# Shaping a minibinder against a Chloroflexota thioesterase domain

Our target is a thioesterase domain-containing protein from unclassified Chloroflexota, possibly just one domain of it. The site combines a strand rich in leucine and glutamate, a helical surface of mostly small residues, and nearby loops. Every structure and binding effect we will see is computed, and none is measured.

Here is the target: MTSERRRSPFSARIGAELEELREGYARLSLVLQPHHTNPNGVMHGGVITTMMDSSLGAALGALRGEEASRNPHATVEMNASFLASARPGDEIVVEGRVLRLGKTIAFGEAEARRRGDGELIAKGRLTFAIRPPEAESE

And here is our starting binder, a helical protein of 88 residues: MEEEEEEEERERVKEIIRRLFKVIIEQMREKGGEVDEELEEAVEHVMIRFEYSAQYVDYGNGSDKTLVKILIDLLAGYLRRRRRRRRR

Here is the predicted structure of the unmutated complex.
């Protein structure tokens, strides 16, 4: 009860799998399905941005530990470049890396590549705000 | 039902963690090390980091081997950080 796991309904609908998790690093993978596509039949950009955000959220959680519960982070900026398309059947691997963890702000980067040929699908930078520690405990 | 599936997944994670820490405890006792207080601290820190990271990703599709590897990597990182803090 005191240590409960919450699963994001949106992350569950994307279906990415966590492959590796270390303090400040996470790797997710996804075999694209037809429901991940835009009207042109290629991967929707929202799939990649979701995986980038999720990978860095996990990487930050592993790095911050207990602080993550008391001072949750929030994504405040994401910049992504979509460099190649992907189609159902492709396996997309997203790596998220924390670049800097400060007291009230964190920076991360993420890359998405197709497994097999290693093609760079997308690259992103993310910024997170961290609420200051609560001072009213006095 | 969703609650039932989460309950089963949570129990599987606990069992894997128990097996992992059993191995660690046995290795520490064979080498004559202290196991109670330091091990409990390490377990707590690993569990906290895993639980908070799991809020952002769905690990339910991963294999048990992948989960065990993740927990070992978190433990290794914790121990490495603890040593660096002592040397500073």
């Amino acid at each position: 009860m005191t240590s409960e796991r919450r699963r994001s309904p949106f992350s569950a609908r994307i279906g990415a799998e966590l492959e590796e998790l270390r303090e400040g690093y996470a790797r997710l993978s996804l075999v694209l399905q037809p429901h991940h596509t835009n009207p042109n039949g290629v991967m929707h950009g929202g799939v990649i941005t979701t995986m980038m955000d999720s990978s860095l959220g996990a990487a930050l959680g592993a790095l911050r530990g207990e602080e993550a519960s008391r001072n949750p982070h929030a994504t405040v900026e994401m910049n992504a470049s979509f460099l190649a398309s992907a189609r159902p059947g492709d396996e997309i691997v997203v790596e998220g890396r924390v670049l800097r963890l400060g007291k009230t702000i964190a920076f991360g980067e993420a890359e998405a590549r197709r497994r097999g040929d290693g093609e760079l699908i997308a690259k992103g930078r993310l910024t997170f705000a961290i609420r200051p520690p609560e001072a009213e405990s006095e | 039902m969703e609650e039932e599936e989460e309950e089963e997944e949570r129990e599987r994670v606990k069992e894997i963690i128990r097996r992992l820490f059993k191995v660690i405890i046995e290795q520490m006792r064979e080498k004559g090390g202290e196991v109670d207080e330091e091990l409990e601290e390490a377990v707590e820190h690993v569990m906290i980091r895993f639980e908070y990271s799991a809020q952002y990703v769905d690990y339910g599709n991963g294999s048990d081997k992948t989960l065990v590897k993740i927990l070992i990597d978190l433990l290794a990182g914790y121990l490495r950080r603890r040593r660096r803090r002592r040397r500073r």

Its second helix lies against the target's helical surface, while the following loop and third helix meet the strand. We mutate binder residues, describe the target residues they touch, and compare each trial with the baseline, the best design so far.

## Trial 1: Lys69→His

We begin in the binder's third helix, where Lys69 grazes the target's Glu20. With histidine, the design is predicted to bind far more weakly, and no reliable pose emerges. Losing a positive charge beside an acidic strand may be the cost.

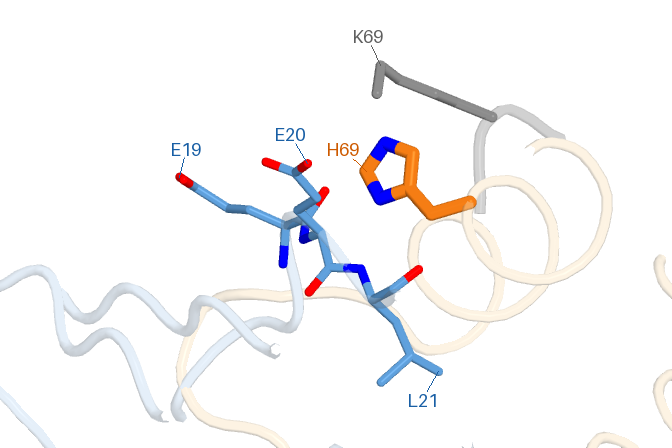
Lys69→His overlaid on the earlier pose near Glu19, Glu20 and Leu21, with the old side chain gray, the new one orange and target residues blue. Each close-up shows one of several predicted models, with close polar atoms joined by dashes; some don't hold up in repeat predictions, and the text doesn't count them.

## Trial 2: Glu9→Asp

Glu9, in the first helix, has no lasting contact with the target. Shortening it gives worse predicted binding and an uncertain pose. Contacts cannot explain this, though aspartate is generally less comfortable in helices.

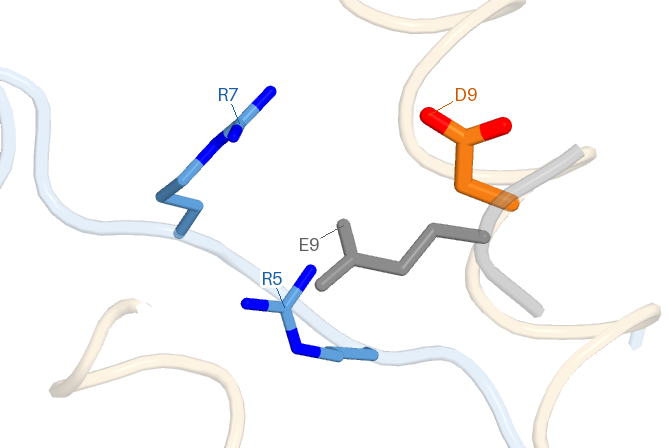
Glu9→Asp overlaid on the earlier pose, with target Arg5 and Arg7.

## Trial 3: Arg10→Glu/Tyr59→Arg

Arg10 makes no regular target contact, while Tyr59, in the loop, rests on the target's Leu18. Together the mutations are predicted to bind much worse, with no dependable pose. Arginine may cover leucine poorly, but we cannot separate that from the charge reversal at 10.

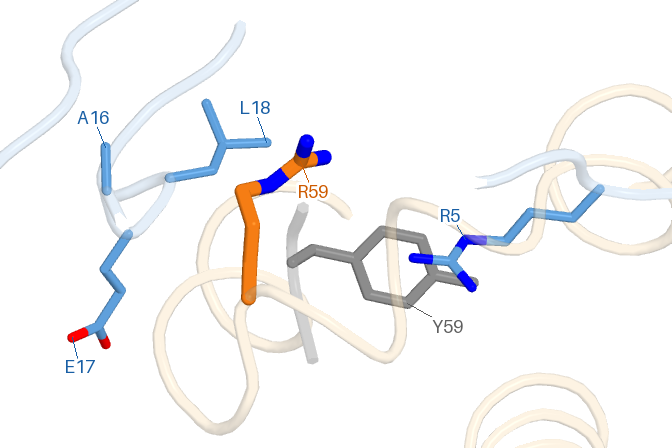
Tyr59→Arg overlaid on the earlier pose, with target Arg5, Glu17 and Leu18.

## Trial 4: Gly62→Ile

Gly62 sits in the same loop without steadily touching the target. The isoleucine variant is predicted to bind more tightly and becomes our baseline. Ile62 only brushes Leu18, and binder Ser53 loses its hydrogen bonds to the target backbone, so the gain may come from a stiffer loop.

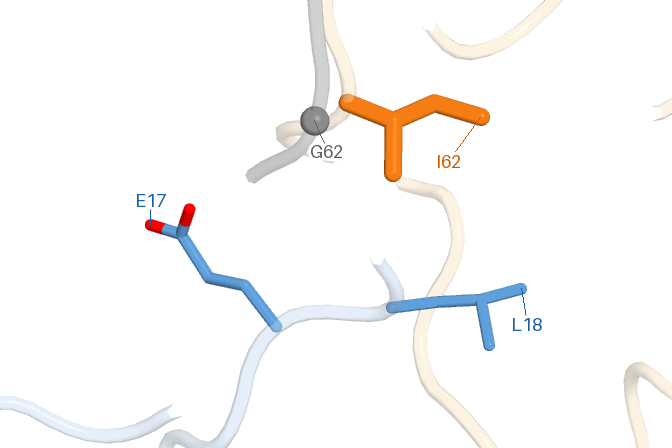
Gly62→Ile, with target Glu17 and Leu18.

## Trial 5: Asn61→Ile

Next door, Asn61 has no persistent target contact in this baseline. Predicted binding is far weaker with isoleucine, and the pose becomes unreliable. No lost contact accounts for it; perhaps this version of the loop accommodates a branched residue poorly.

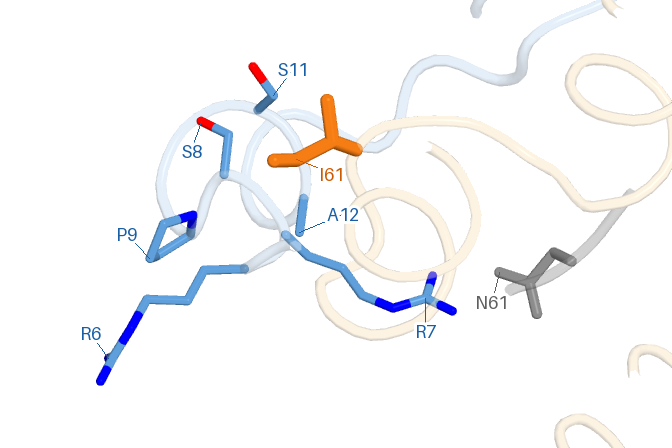
Asn61→Ile overlaid on the earlier pose, with target Arg6, Arg7, Ser8 and Ala12.

## Trial 6: Gln55→Pro

Near the end of the second helix, Gln55 leans on the target's Arg5. The proline version is predicted to bind worse. It makes a backbone hydrogen bond to Ser8, but proline lacks the amide hydrogen a helix uses and may strain this turn.

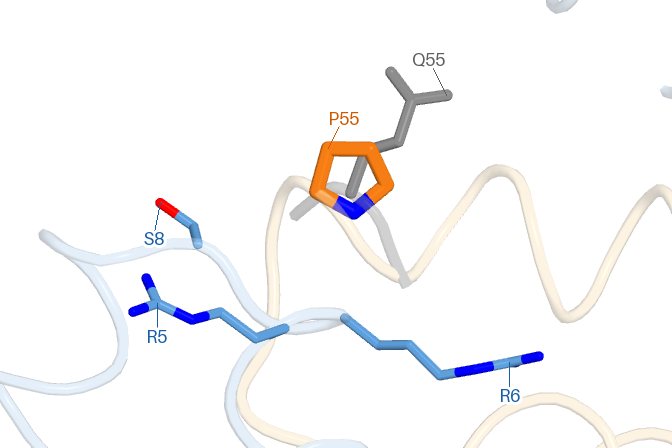
Gln55→Pro, with target Arg5, Arg6 and Ser8.

## Trial 7: Tyr52→Ala

Tyr52 lies across the target's Gly65, Glu66 and Ser69, hydrogen-bonding to that serine. Trimmed to alanine, the design is predicted to bind better, so we keep the mutation. Ala52 settles against Gly61, and binder Ser53 regains its hydrogen bonds to the backbone of Ala58 and Ala62, although binder Tyr56 loses its bonds to Ser11 and His73. A small side chain probably lets the helices fit more closely.

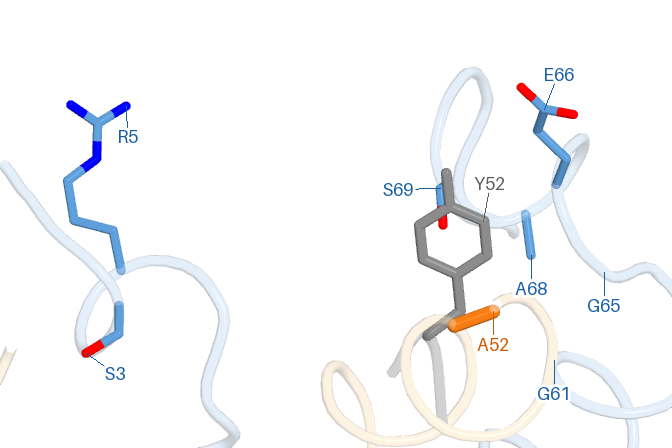
Tyr52→Ala, with target Gly61, Gly65, Glu66 and Ser69.

## Trial 8: Ile48→Ala/Gln55→Leu

Ile48 rests on the target's Gly65 and Glu66, and Gln55 now hydrogen-bonds to the backbone of Ala68. The pair is predicted to bind more tightly, and both mutations enter the baseline. Ala48 keeps the same partners, Leu55 meets Pro72, and binder Tyr56 recovers its bond to His73. Less bulk at 48 or nonpolar contact at 55 could each be responsible.

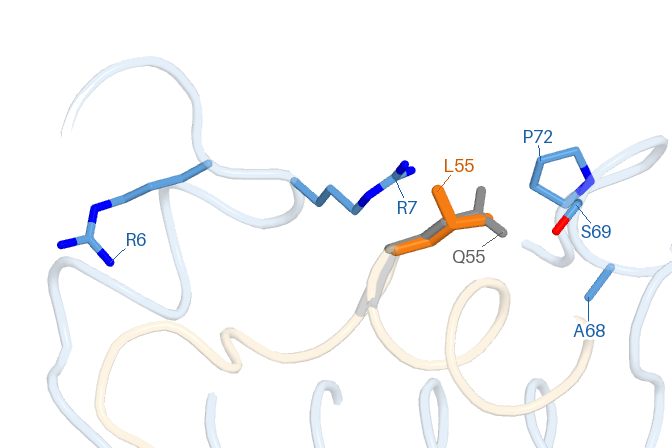
Gln55→Leu, with target Ala68, Ser69 and Pro72.

## Trial 9: Asn61→Phe/Leu74→Ala

Asn61 now skims the target's Glu17, and Leu74, in the third helix, lies against Arg22. This combination is predicted to bind far worse and finds no convincing pose. Alanine may leave a gap at Arg22, or phenylalanine may disturb the loop.

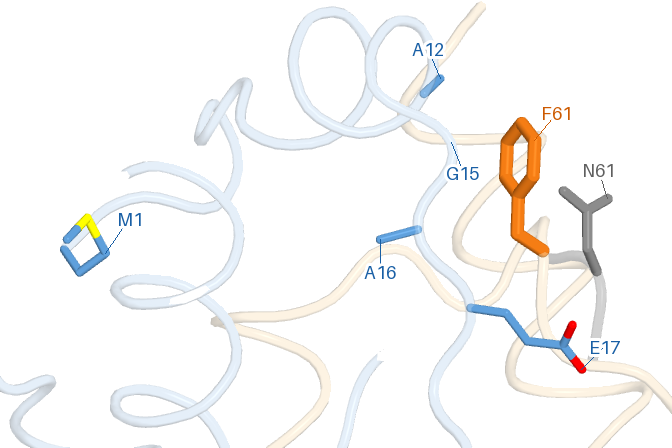
Asn61→Phe, with target Ala12, Gly15, Ala16 and Glu17.

## Trial 10: Asn61→Ile

We revisit isoleucine at 61, where asparagine lightly touches Glu17. This time predicted binding is about the same, and the baseline stands. Ile61 makes the same glancing contact. The contrast with trial 5 suggests that a mutation's effect depends on the design around it.

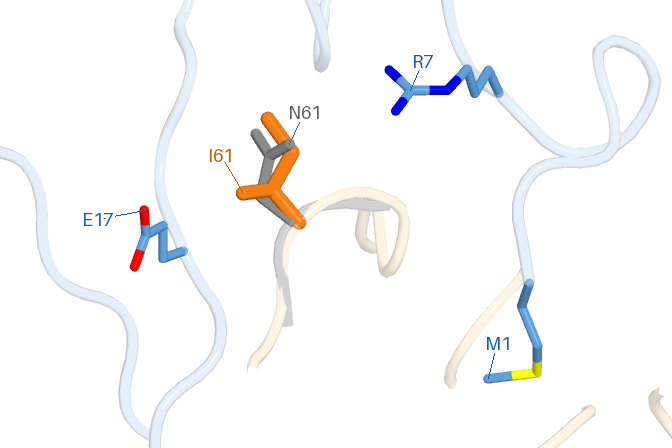
Asn61→Ile, with target Met1, Arg7 and Glu17.

## Trial 11: Arg49→Gln

Arg49, in the second helix, forms a salt bridge with the target's Glu23, hydrogen-bonds to the backbone of Ala62 and touches Gly65. Glutamine leaves predicted binding essentially unchanged, and we retain arginine. Gln49 hydrogen-bonds to both Glu23 and Ala62, though binder His45 loses its bond to Glu23. Apparently a neutral donor can substitute for the charge.

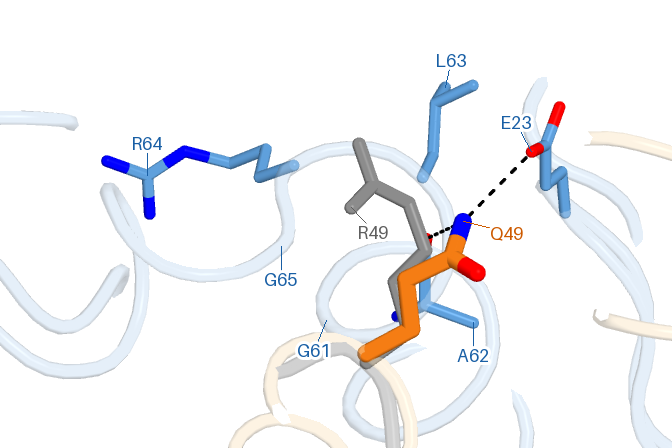
Arg49→Gln, with target Glu23, Ala62 and Gly65.

## Trial 12: Arg49→Trp

Again we replace the arginine linking Glu23 and Ala62. With tryptophan, the binder is predicted to bind much more weakly. The ring lies against Glu23 and Gly65 but makes neither polar link. Since glutamine preserves both links, their loss is a likely cause, perhaps compounded by bulk.

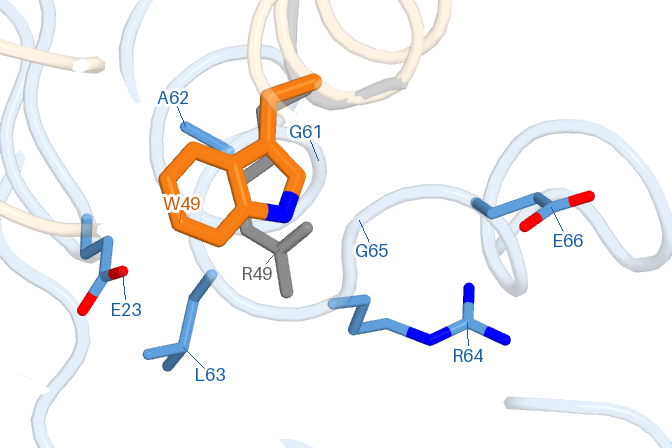
Arg49→Trp, with target Glu23, Ala62, Gly65 and Glu66.

## Trial 13: Ala54→Val

Ala54 just reaches the target's Arg7 and Ser8. Valine is predicted to bind about equally well, so alanine stays. Val54 merely grazes Arg7, which suggests a peripheral position with some room to spare.

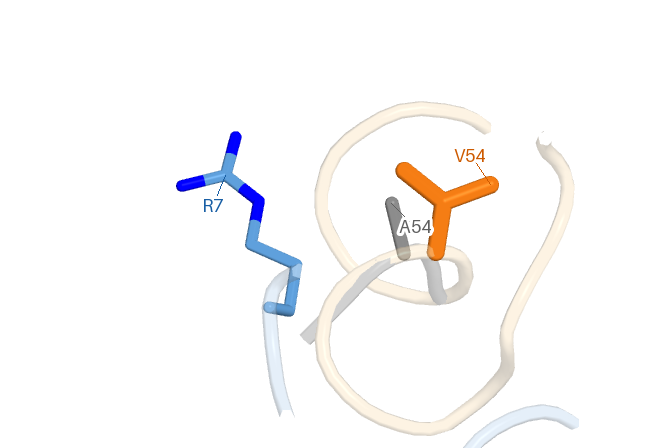
Ala54→Val, with target Arg7.

## Trial 14: Ala52→Tyr

Ala52 sits against the target's Gly61 and Gly65. Restoring tyrosine is predicted to weaken binding. The ring returns to Gly65, Glu66 and Ser69, while binder Val57 loses Leu18 and binder Ile70 loses Glu20. As in trial 7, bulk here seems to compromise the fit elsewhere.

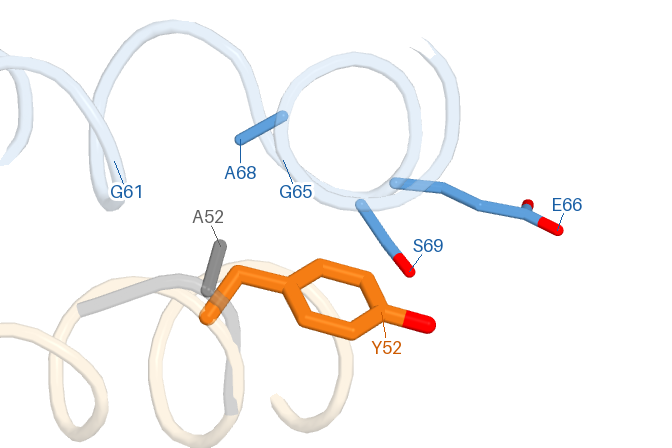
Ala52→Tyr, with target Gly61, Gly65, Glu66 and Ser69.

## Trial 15: Leu55→Tyr/Leu74→Glu

These leucines touch the target's Pro72 and Arg22, respectively. The double mutant is predicted to bind far worse. Both partners remain in contact, but Glu74 brings negative charge close to the target's Glu23. Repulsion is plausible, although the larger ring at 55 may also contribute.

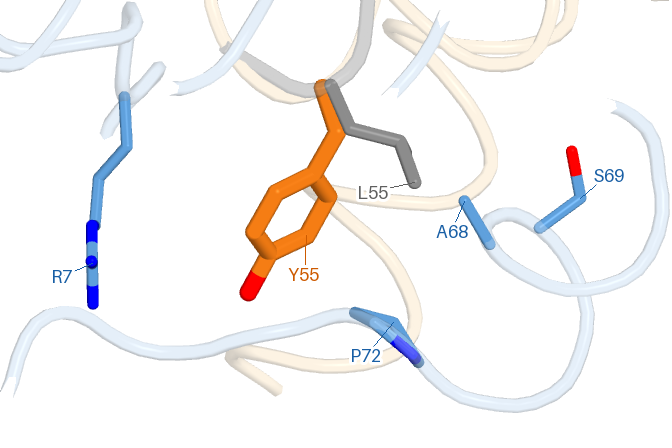
Leu55→Tyr, with target Ala68, Ser69 and Pro72.

## Trial 16: Arg49→Thr/Val57→Phe

Arg49 holds Glu23 and Ala62, while Val57 nestles among the target's Leu18, Leu28 and Ala58. Predicted binding falls sharply. Thr49 only rests on Ala62, without either polar link, and Phe57 leaves Ala58 and reaches toward Ala16 and Glu17. Threonine may be too short, phenylalanine too large, or both.

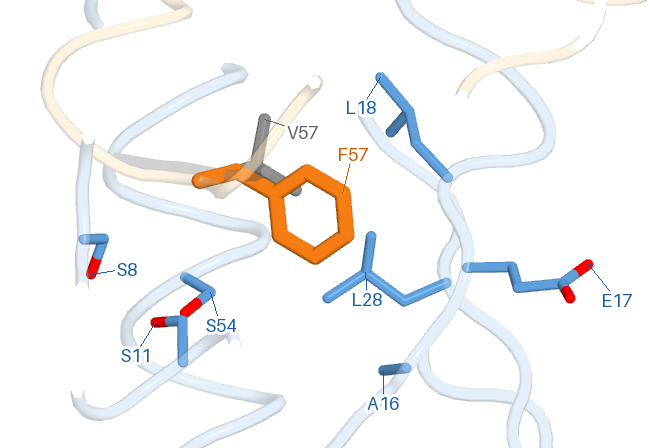
Val57→Phe, with target Ala16, Glu17, Leu18 and Leu28.

## Trial 17: Ser53→Trp

Ser53 fits against the target's Leu21 and Ala58. A tryptophan here is predicted to bind far more weakly. It keeps both partners and adds Leu18, but binder Tyr59 loses Leu18 and binder Ile70 loses Glu20. The ring probably acts as a wedge, displacing its neighbors.

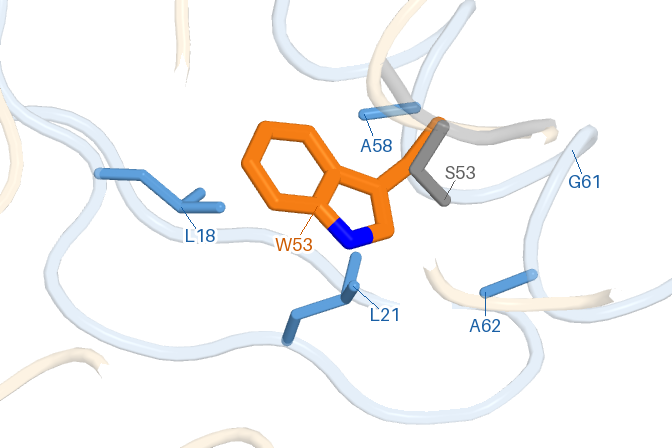
Ser53→Trp, with target Leu18, Leu21 and Ala58.

## Trial 18: Ala52→Gly/Leu55→Phe

Ala52 contacts the target's Gly61 and Gly65, and Leu55 contacts Pro72. The resulting design is predicted to bind worse. Phe55 still meets Pro72, but Gly52 only skims the helical surface, and binder Arg49 shifts its hydrogen bonding from Ala62 to Leu63 and Arg64. Glycine may loosen the helix, though we cannot clear phenylalanine.

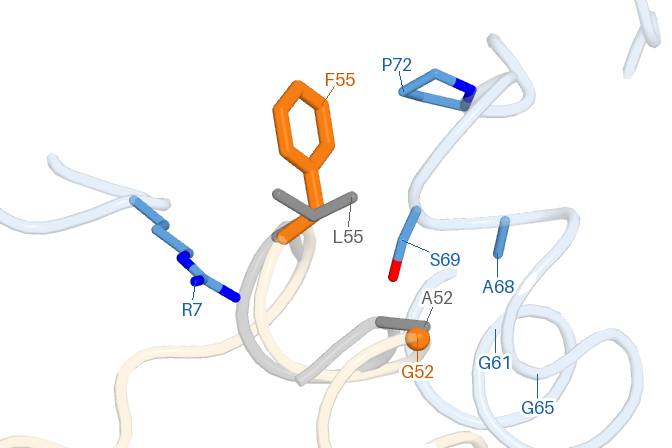
Ala52→Gly/Leu55→Phe, with target Gly61, Gly65, Ser69 and Pro72.

## Trial 19: Ala48→Thr

Ala48 lies on the target's Gly65 and Glu66. Threonine makes little difference to predicted binding, and the baseline is unchanged. Thr48 keeps the Glu66 contact, so this position seems to accept a slightly larger, polar residue.

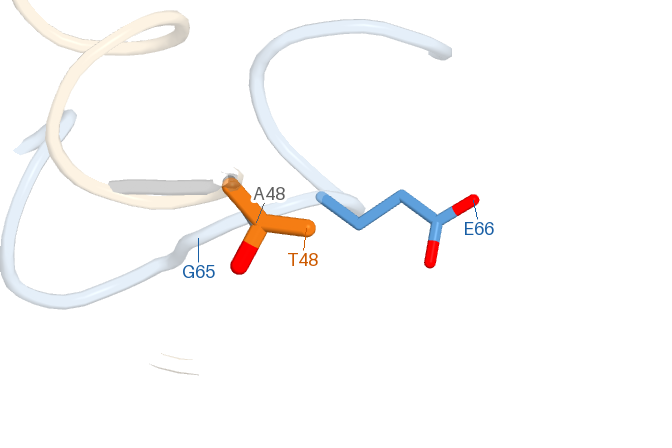
Ala48→Thr, with target Gly65 and Glu66.

## What this target asks of a binder

The best design comes from trial 8 and carries Ile48→Ala/Tyr52→Ala/Gln55→Leu/Gly62→Ile. It is predicted to bind far better than our starting point, with a confidently modelled interface.

Here is its sequence: MEEEEEEEERERVKEIIRRLFKVIIEQMREKGGEVDEELEEAVEHVMARFEASALYVDYGNISDKTLVKILIDLLAGYLRRRRRRRRR

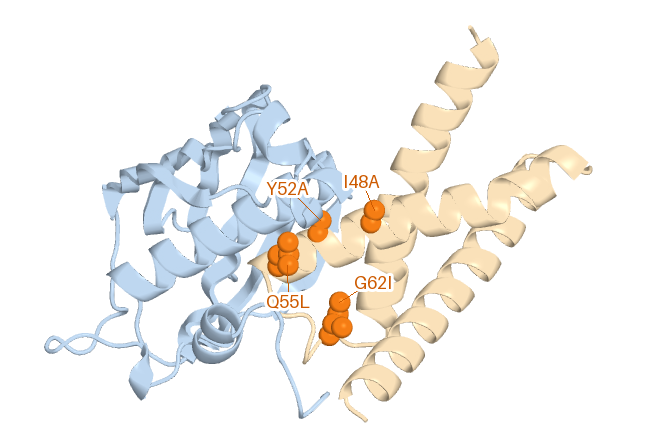
The final complex, with the target pale blue, the binder pale orange and side chains that differ from the start as orange spheres.

Against the target's helical surface, the predictions favor small binder residues: alanine at 52, serine at 53, and alanine or threonine at 48. At 49 they favor a long hydrogen-bond donor, arginine or glutamine, that reaches both Glu23 and the Ala62 backbone. Binder Leu55 covers Pro72, and binder Tyr56, never varied, anchors against Gly57, Ala58 and His73.

Along the strand, the favored design gathers binder Val57, Tyr59 and Ile70 around Leu18, with isoleucine in the loop at 62. Binder Leu74 rests on Arg22, while binder Asp58, Lys69 and Arg81 form salt bridges with Arg6, Glu20 and Glu23, respectively.

The predictions argue against large rings at 49, 52 and 53, proline at 55 and histidine at 69. From paired mutations only, they also suggest caution about replacing Val57, Tyr59 or Leu74, or placing acidic residues near the target's Glu23.